The target is a CENP-V/GFA domain-containing protein from Pseudomonadota: MKMLTGGCACEKVRYECTDVPIVQLMCHCRDCQRSSGTAFSAFIMVASDRFRYLKSEPAFFETVAESGRLFRRGFCNHCGSQISAHWPTRPQLLLLTVGSLDDPSKFEPTAETWLARVPSWHPLHPSTVKFREAPAEGVKERIEAYFARRTQS

The starting design is a 71-residue minibinder: NNPEDAGLTPEERAEKRRLREEALEMVDVIPEQYVDPEELKEQVLNASFKKLRKIYMVLLVYMEYLADANQ

Predicted starting complex, target first:
């Protein structure tokens, strides 16, 4: 069982995680672009209960995404490194920026989200599953109905 | 019929079939403004067992993400 480790450029924020990533993705939404300074943010998703900060915790900045969701981004307030993110409505899930990993070469992206915001100068990853746009009205009810039916089997 | 799957056990082949069926169902639930259903189903149908498990998790997480929209 391998441990993932990482932190900020100045080493004031450090972390470890004892689990395998749930998913690995690149998000092209405008907030992710502004946060990273490029066409996307790259994340691995882990279970929060397998994660801990080892030194200082990051500072947090909260935004409302284009979808209407609250999104909380962790960053080192000394050196500016982007470290983590999560949705307050899903506290059991945590995103870690790939750039904050000690070994980012282990990143194997499987999804790209918000393709509608990809700038024309940026090539897409050839093998990811592609998701285009913000959620429409009524989608929550449709998805919840599917999962209710599936668990009744 | 992915050639990377030549060595799968009967149990692994059965699990692959189940995951593929569930993944195809999930693609049909996701509204077309978010995905190209023909392209995504092709990715599901052509995936190795290893890749299919990753696609399956992506679909689960994305549907949970869509269900959390506050709009």
């Amino acid at each position: 069982m391998k441990m993932l480790t990482g932190g900020c450029a100045c080493e004031k924020v450090r972390y470890e995680c004892t689990d395998v990533p749930i998913v690995q993705l690149m998000c092209h939404c405008r907030d992710c672009q502004r946060s990273s300074g490029t066409a996307f943010s790259a994340f691995i998703m882990v279970a929060s209960d397998r994660f801990r900060y080892l030194k200082s915790e990051p500072a947090f900045f909260e935004t409302v995404a284009e979808s209407g969701r609250l999104f909380r981004r962790g960053f080192c307030n000394h050196c500016g490194s982007q470290i983590s993110a999560h949705w307050p409505t899903r506290p059991q899930l945590l995103l870690l920026t790939v750039g904050s990993l000690d070994d980012p070469s282990k990143f194997e992206p499987t999804a790209e989200t918000w393709l509608a915001r990809v700038p024309s100068w940026h090539p897409l990853h050839p093998s990811t599953v592609k998701f285009r746009e913000a959620p429409a009205e009524g989608v929550k009810e449709r998805i919840e109905a599917y999962f209710a039916r599936r668990t009744q089997s | 019929n992915n050639p990377e799957d030549a060595g799968l056990t009967p149990e692994e082949r059965a699990e692959k079939r189940r995951l593929r069926e569930e993944a195809l169902e999930m693609v049909d639930v996701i509204p077309e403004q978010y995905v190209d259903p023909e392209e995504l189903k092709e990715q599901v149908l052509n995936a190795s067992f290893k890749k299919l498990r990753k696609i399956y998790m992506v679909l689960l997480v994305y549907m949970e993400y869509l269900a959390d929209a506050n709009q």

The site spans a helix near the target's C-terminus, a stretch from V129 to A136, and neighboring strands. The binder's first helix lies against the target's R142, Y146 and R150, and the loop after it follows target residues 131 to 136. The binder's third helix lays mostly nonpolar side chains across the target's V23, M45, V129, F131, I143 and F147, ending near R69, W87 and R90.

Every structure and ranking here comes from prediction, and none has been tested at the bench. A script picks the changes, always in the binder, and each mutant is built on the running best and compared with it.

The first mutant combines E25Q in the first helix with Y62F in the third, and it ranks lower. Q25 keeps the glutamate's hydrogen bond and contact with the target's Y146. F62 still rests against the target's F131 and adds P135. Elsewhere, binder Y34 gains the target's V139, while binder V29 loses its packing with R142. A charge and a hydroxyl have gone together, and the contacts do not show which matters.

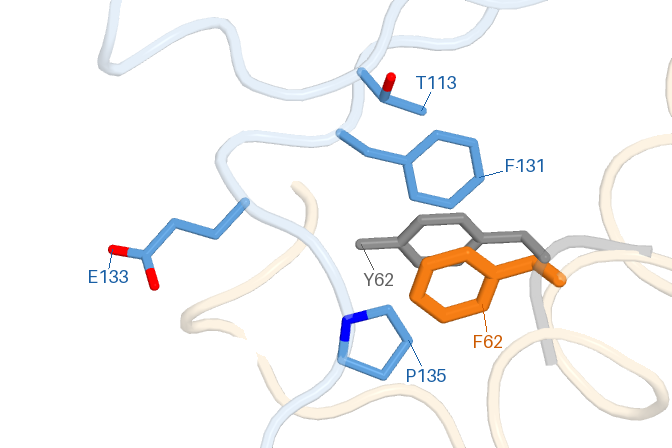
Y62F near the target's T113, F131, E133 and P135, with the old side chain gray, the new one orange and target residues blue. Throughout, dashed lines are the polar contacts of just the one model drawn; the text counts only contacts that most of the models share.

With L59D in the third helix, the modelled interface deteriorates sharply, and the binder can no longer be placed with confidence. The leucine only grazes the target's F131, but it belongs to the helix's nonpolar stretch. Aspartate is costly to bury and a poor helix former, so the damage may involve the binder's own fold as well as the interface.

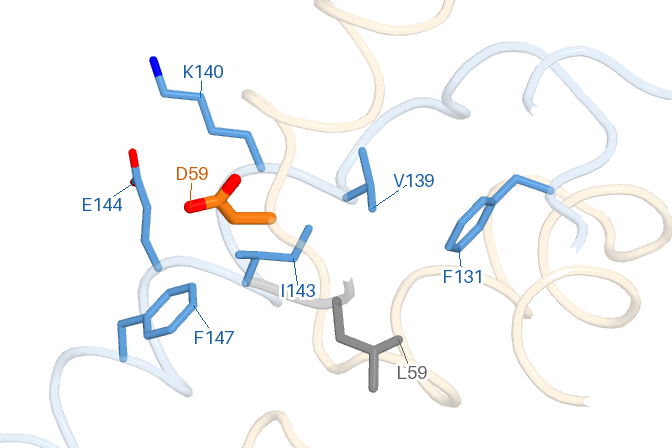
L59D laid onto the earlier design's pose, with target residues including F131, I143 and F147.

Y65E, at the end of the third helix, arrives with N70Q in the tail, and the pair is inferior by the score. The tyrosine hydrogen-bonds to the target's R69 and leans on R69 and W87. Glutamate might seem a natural partner for the arginines here, yet it only skims R69, W87, R90 and P135. Position 70 stays marginal, near the target's S67. Lost packing at 65 is a plausible cause, though that change is not tested alone.

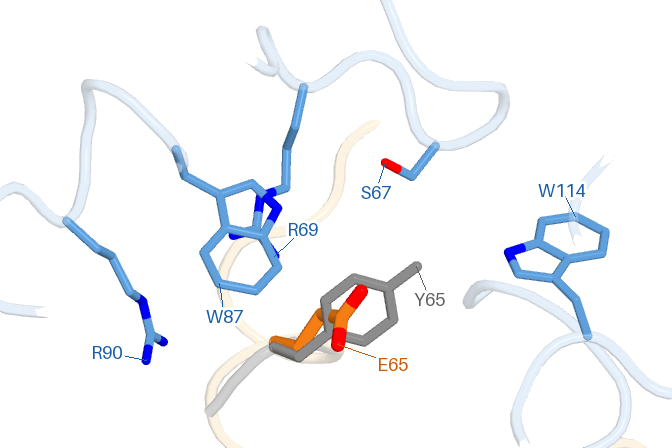
Y65E among the target's S67, R69, W87, R90 and W114.

Changing the last two residues, N70L and Q71Y, gives a mutant that ranks lower. Both original amides make only fleeting contact. The leucine brushes the target's R69, W87 and P135, and the tyrosine settles against W114. Further off, binder Y34 gains the target's V139 and binder E25 loses its hydrogen bond to Y146. The new aromatic contact is not enough to favor the pair.

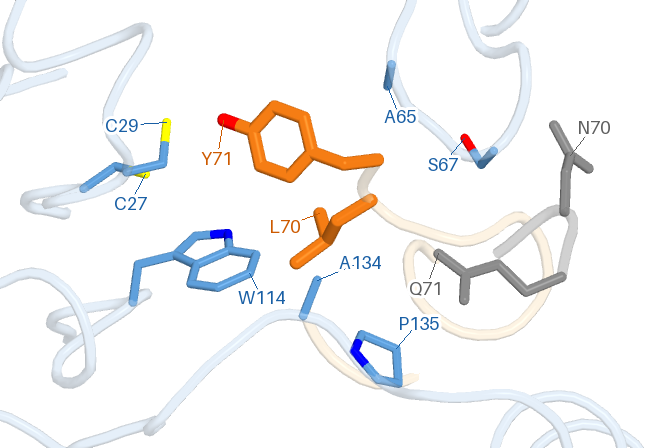
Q71Y and N70L, with the old binder laid onto the new pose, near target residues including S67, W114 and P135.

The modelled interface also deteriorates with I30T, just after the first helix, plus N70D. The isoleucine's light touch on the target's R142 gives way to no lasting contact, while D70 stays as loosely associated with the target's S67 as the asparagine was. Binder Y34 again picks up V139 on the target. These small differences leave the decline unexplained.

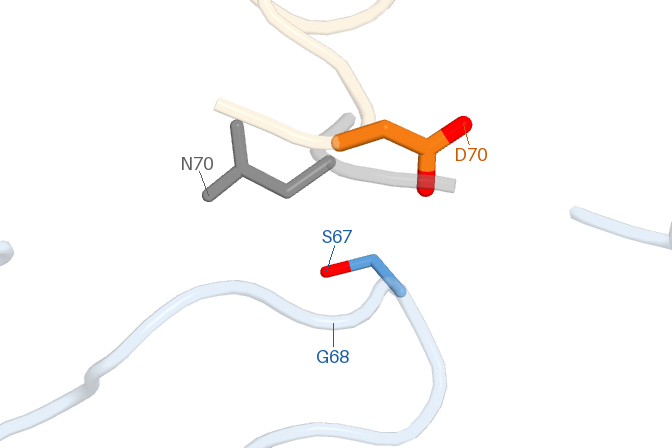
N70D beside the target's S67 and G68.

Y65F on its own ranks about level with the running best. Removing the hydroxyl ends the side-chain hydrogen bond to the target's R69, but the backbone bond survives, and the ring lies against R69, W87, R90 and L93. Binder E25 loses its bond to the target's Y146. The hydroxyl at 65 appears dispensable when the packing remains.

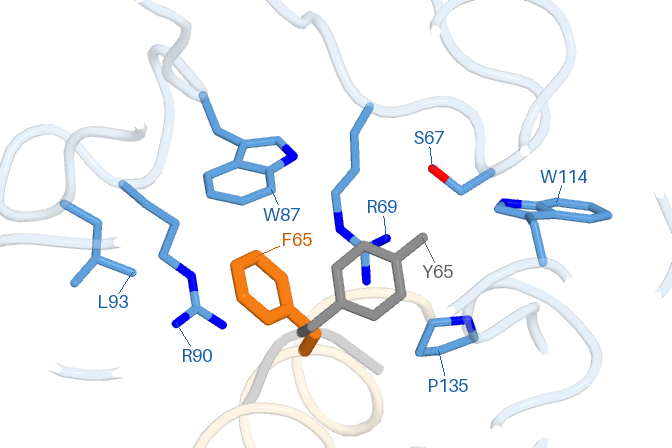
Y65F with target residues including R69, W87, R90 and L93.

With Y34L, in the loop after the first helix, the modelled interface improves. The tyrosine lies along the target's E133 to A136 and hydrogen-bonds to the backbone of A134 and A136. Leucine gives up those bonds and the A136 contact, but keeps the main-chain pairing with the target's R132 and still covers E133, A134 and P135. Lost contacts do not explain a gain, though a smaller side chain may let the loop sit more comfortably. This mutant becomes the running best.

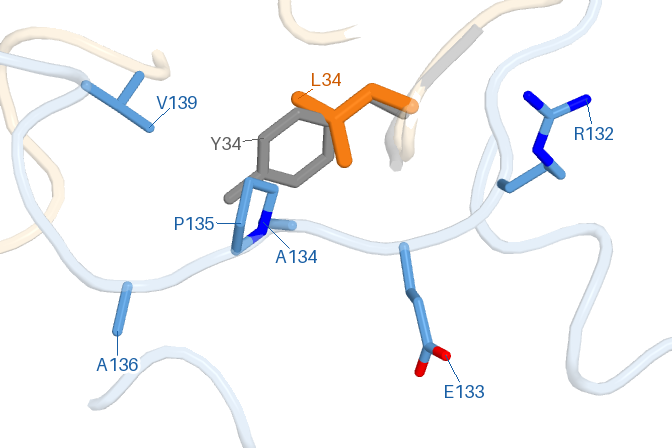
Y34L along the target's R132 to A136, with V139 nearby.

Q71H, at the binder's very end, is inferior by the score to the Y34L design. The glutamine flits past the target's G68, R69 and T89, and the histidine is just as tenuous near C29 and W114. Meanwhile the backbone of binder Q33 loses a hydrogen bond to the target's R132. The ring finds no firm seat, and how it affects that distant loop is unclear.

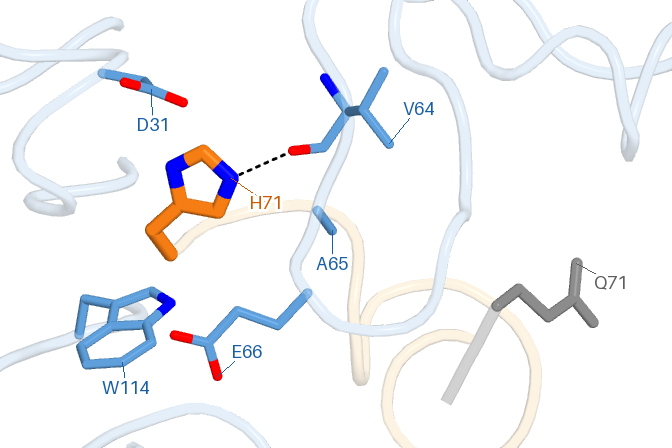
Q71H, with the old binder laid onto the new pose, near target residues including A65, E66 and W114.

The next mutant carries Q33E in the loop and A67W just past the third helix, and it ranks lower. E33 preserves the backbone bond to the target's R132. The tryptophan presses against the target's K140 and I143, which alanine hardly reaches, but binder Y65 loses both its packing and its hydrogen bonding with the target's R69. The bulky ring may displace the end of the helix, although the added charge at 33 could also contribute.

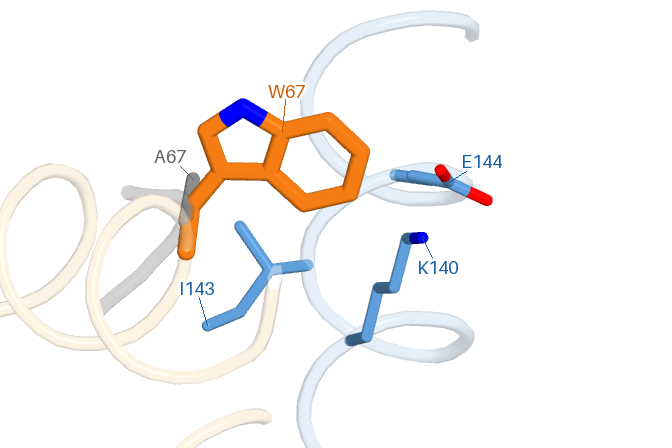
A67W beside the target's K140, I143 and E144.

Trim the middle of the third helix with V58A, and the modelled interface deteriorates. Valine nestles among the target's V23, T110, A111, V129 and F131. Alanine loses V129 and only just reaches the others. Binder Y62 gains a hydrogen bond to the backbone of the target's E133, and binder L34 loses contact with A134. The likeliest explanation is a gap where the valine's methyl groups filled a largely nonpolar hollow.

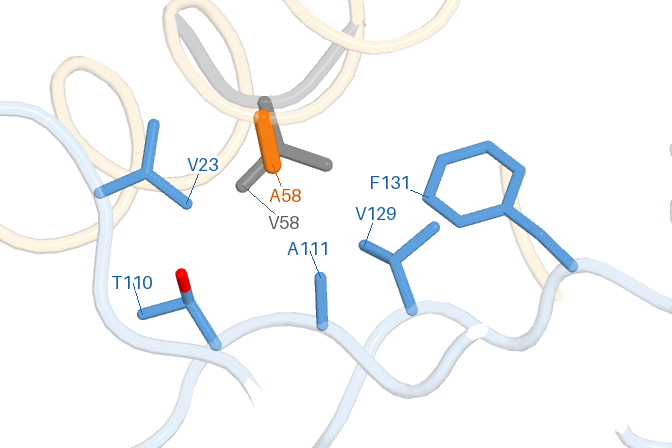
V58A among the target's V23, T110, A111, V129 and F131.

E64P ranks far lower, and the prediction offers no reliable arrangement of the complex. The glutamate forms a salt bridge with the target's R90 and rests against F147. Proline removes the charge and also lacks the backbone NH that a helix needs. It probably distorts the third helix, so this result says little about the value of the salt bridge itself.

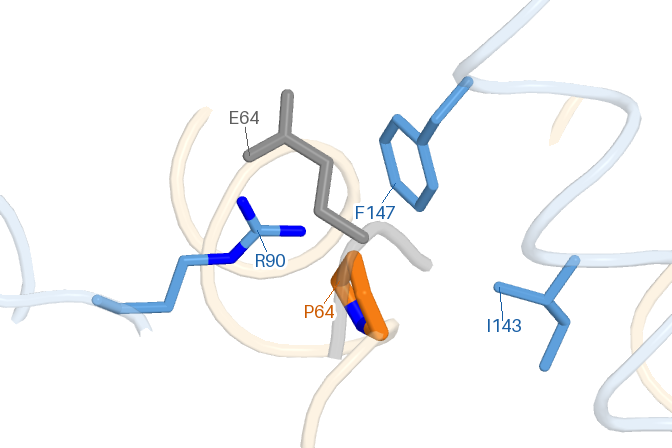
E64P near the target's R90, I143 and F147.

V29A in the first helix, together with Y56R in the third, is far inferior by the score. Valine fits against the target's R142, I143 and Y146, whereas alanine keeps only faint contact with the first two. Y56 hydrogen-bonds to the target's R150, but arginine holds nothing steadily and brings a like charge to that area.

The binder also moves. Its gains, including a salt bridge from its E25 to the target's R149, come with losses at its D28, M63 and Y65. Either change could loosen the hold on the target's C-terminal helix.

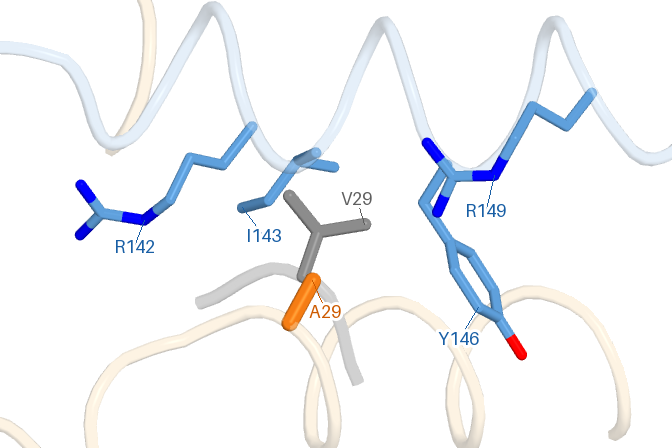
V29A beside the target's R142, I143, Y146 and R149.

M57V, in the third helix, leaves the modelled interface essentially unchanged. Methionine lightly touches the target's I22 and V23, and valine sits more firmly on I22. This position seems to accept either nonpolar shape, and the running best keeps its methionine.

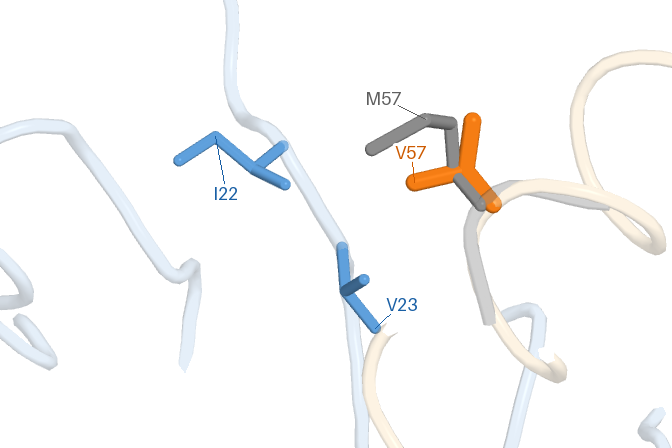
M57V next to the target's I22 and V23.

Y65M comes out about even by the score. Methionine loses the tyrosine's side-chain hydrogen bond but retains the backbone bond to the target's R69 and lies along R69, W87 and R90. Binder D28 and V58 lose contacts with the target's R142 and V129, respectively. Taken with the phenylalanine result, and more tentatively the glutamate one, this suggests that position 65 needs nonpolar bulk but not necessarily a ring.

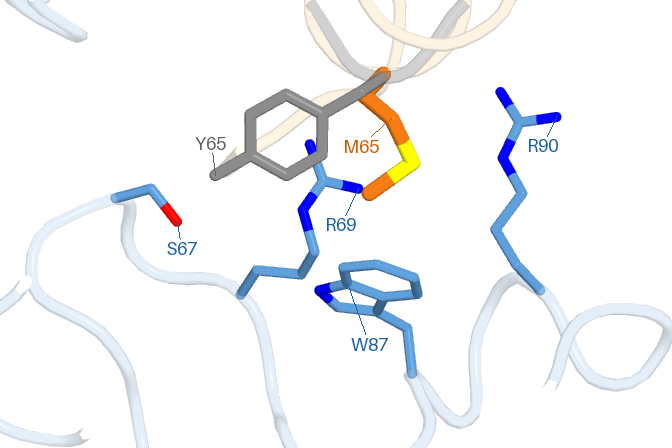
Y65M among the target's S67, R69, W87 and R90.

One residue along, L66N ranks lower. Leucine covers the target's V139 and I143, while asparagine leaves them for P135. The backbone of binder E64 gains a bond to the target's R90, but binder E32 and Q33 lose theirs to R132, and binder L34 loses the target's A134. A short polar amide seems a poor cover for this greasy patch, and it may unsettle the binder's loop too.

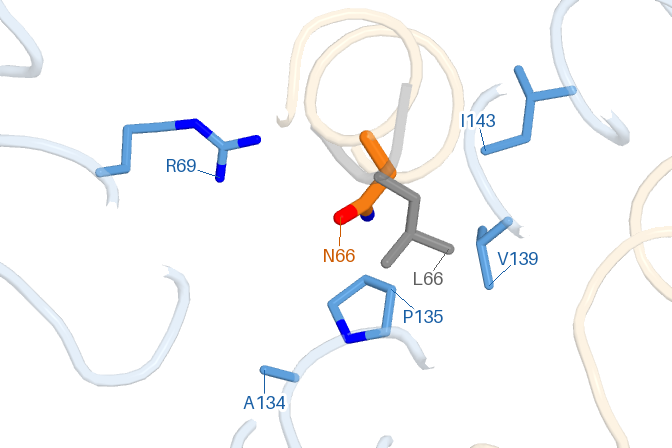
L66N with target residues including P135, V139 and I143.

A67Q makes no appreciable difference to the ranking and is not carried forward. Glutamine reaches the target's I143, E144 and F147, where alanine only brushes K140 and I143. There is evidently room for a longer side chain, but the extra contact brings no predicted benefit.

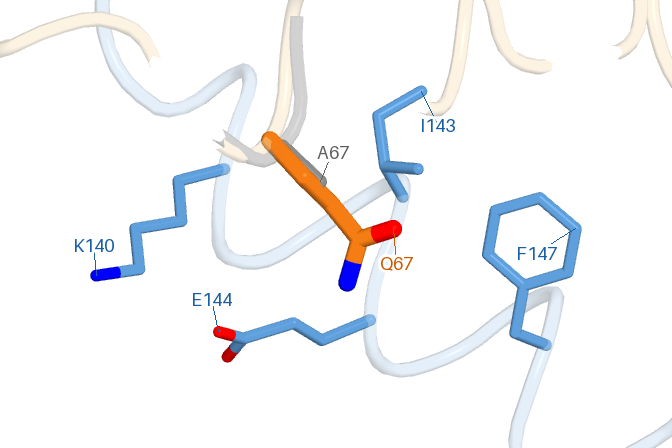
A67Q beside the target's K140, I143, E144 and F147.

V35E in the loop is paired with V44I in the second helix, and the modelled interface improves greatly. V35 lies on the target's F131, with a backbone bond to R132. E35 instead rests against the target's L115 and K130 and pairs with K130 main chain to main chain. Neither residue at 44 makes steady contact with the target.

The binder resettles, with its loop sliding by about one residue. Binder L34 now lies on the target's F131, and binder Q33 trades its earlier bond to R132 for main-chain pairing. Binder D28 and E32 lose backbone bonds to the target's R142 and R132, respectively, but E32 gains a salt bridge with R142, binder E25 gains one with R149, and binder I30 meets I143. The new alignment plausibly accounts for the gain. Since I44 could act through the binder's fold, neither change can take the credit alone, and both are kept.

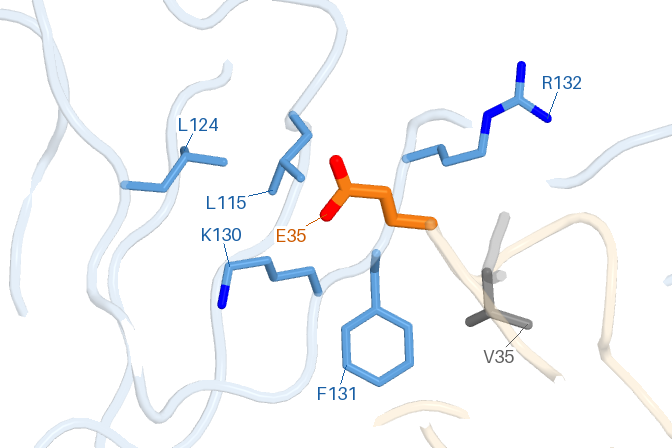
V35E near target residues including L115, K130, F131 and R132.

The best design overall carries Y34L, V35E and V44I, ranks far higher than the start, and has a confidently predicted interface: NNPEDAGLTPEERAEKRRLREEALEMVDVIPEQLEDPEELKEQILNASFKKLRKIYMVLLVYMEYLADANQ

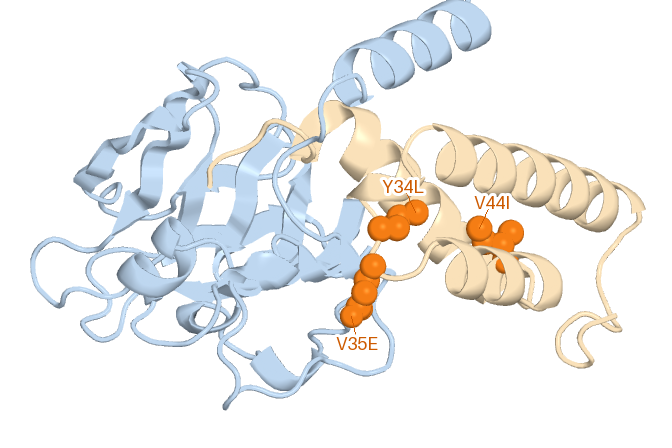
The final complex, with the target pale blue, the binder pale orange and side chains that differ from the start as orange spheres.

For this target, the predictions favor an unbroken third helix with a nonpolar face. Binder V58 fills the hollow by the target's V129 and F131, with L59 and Y62 also on F131, while binder L60 and M63 cover F147. Position 66 does better with leucine than asparagine. In the earlier pose, position 65 accepts tyrosine, phenylalanine or methionine, and 57 and 67 allow some variation.

They also favor a loop that pairs its backbone with the target's K130 and R132, with leucine at binder position 34 and, alongside I44, glutamate at 35. Around the nonpolar center, the best model sets binder E22, E25, E32 and D68 against target arginines, and binder K54 against the target's E108. Binder V29 and Y56, which suffer when replaced together, hold the target's C-terminal helix.

The changes to avoid, by these predictions, are a charge at 59, proline at 64 and a smaller side chain at 58. Added contact alone is a poor guide, since no mutant with a new ring at 67 or 71 ranks higher.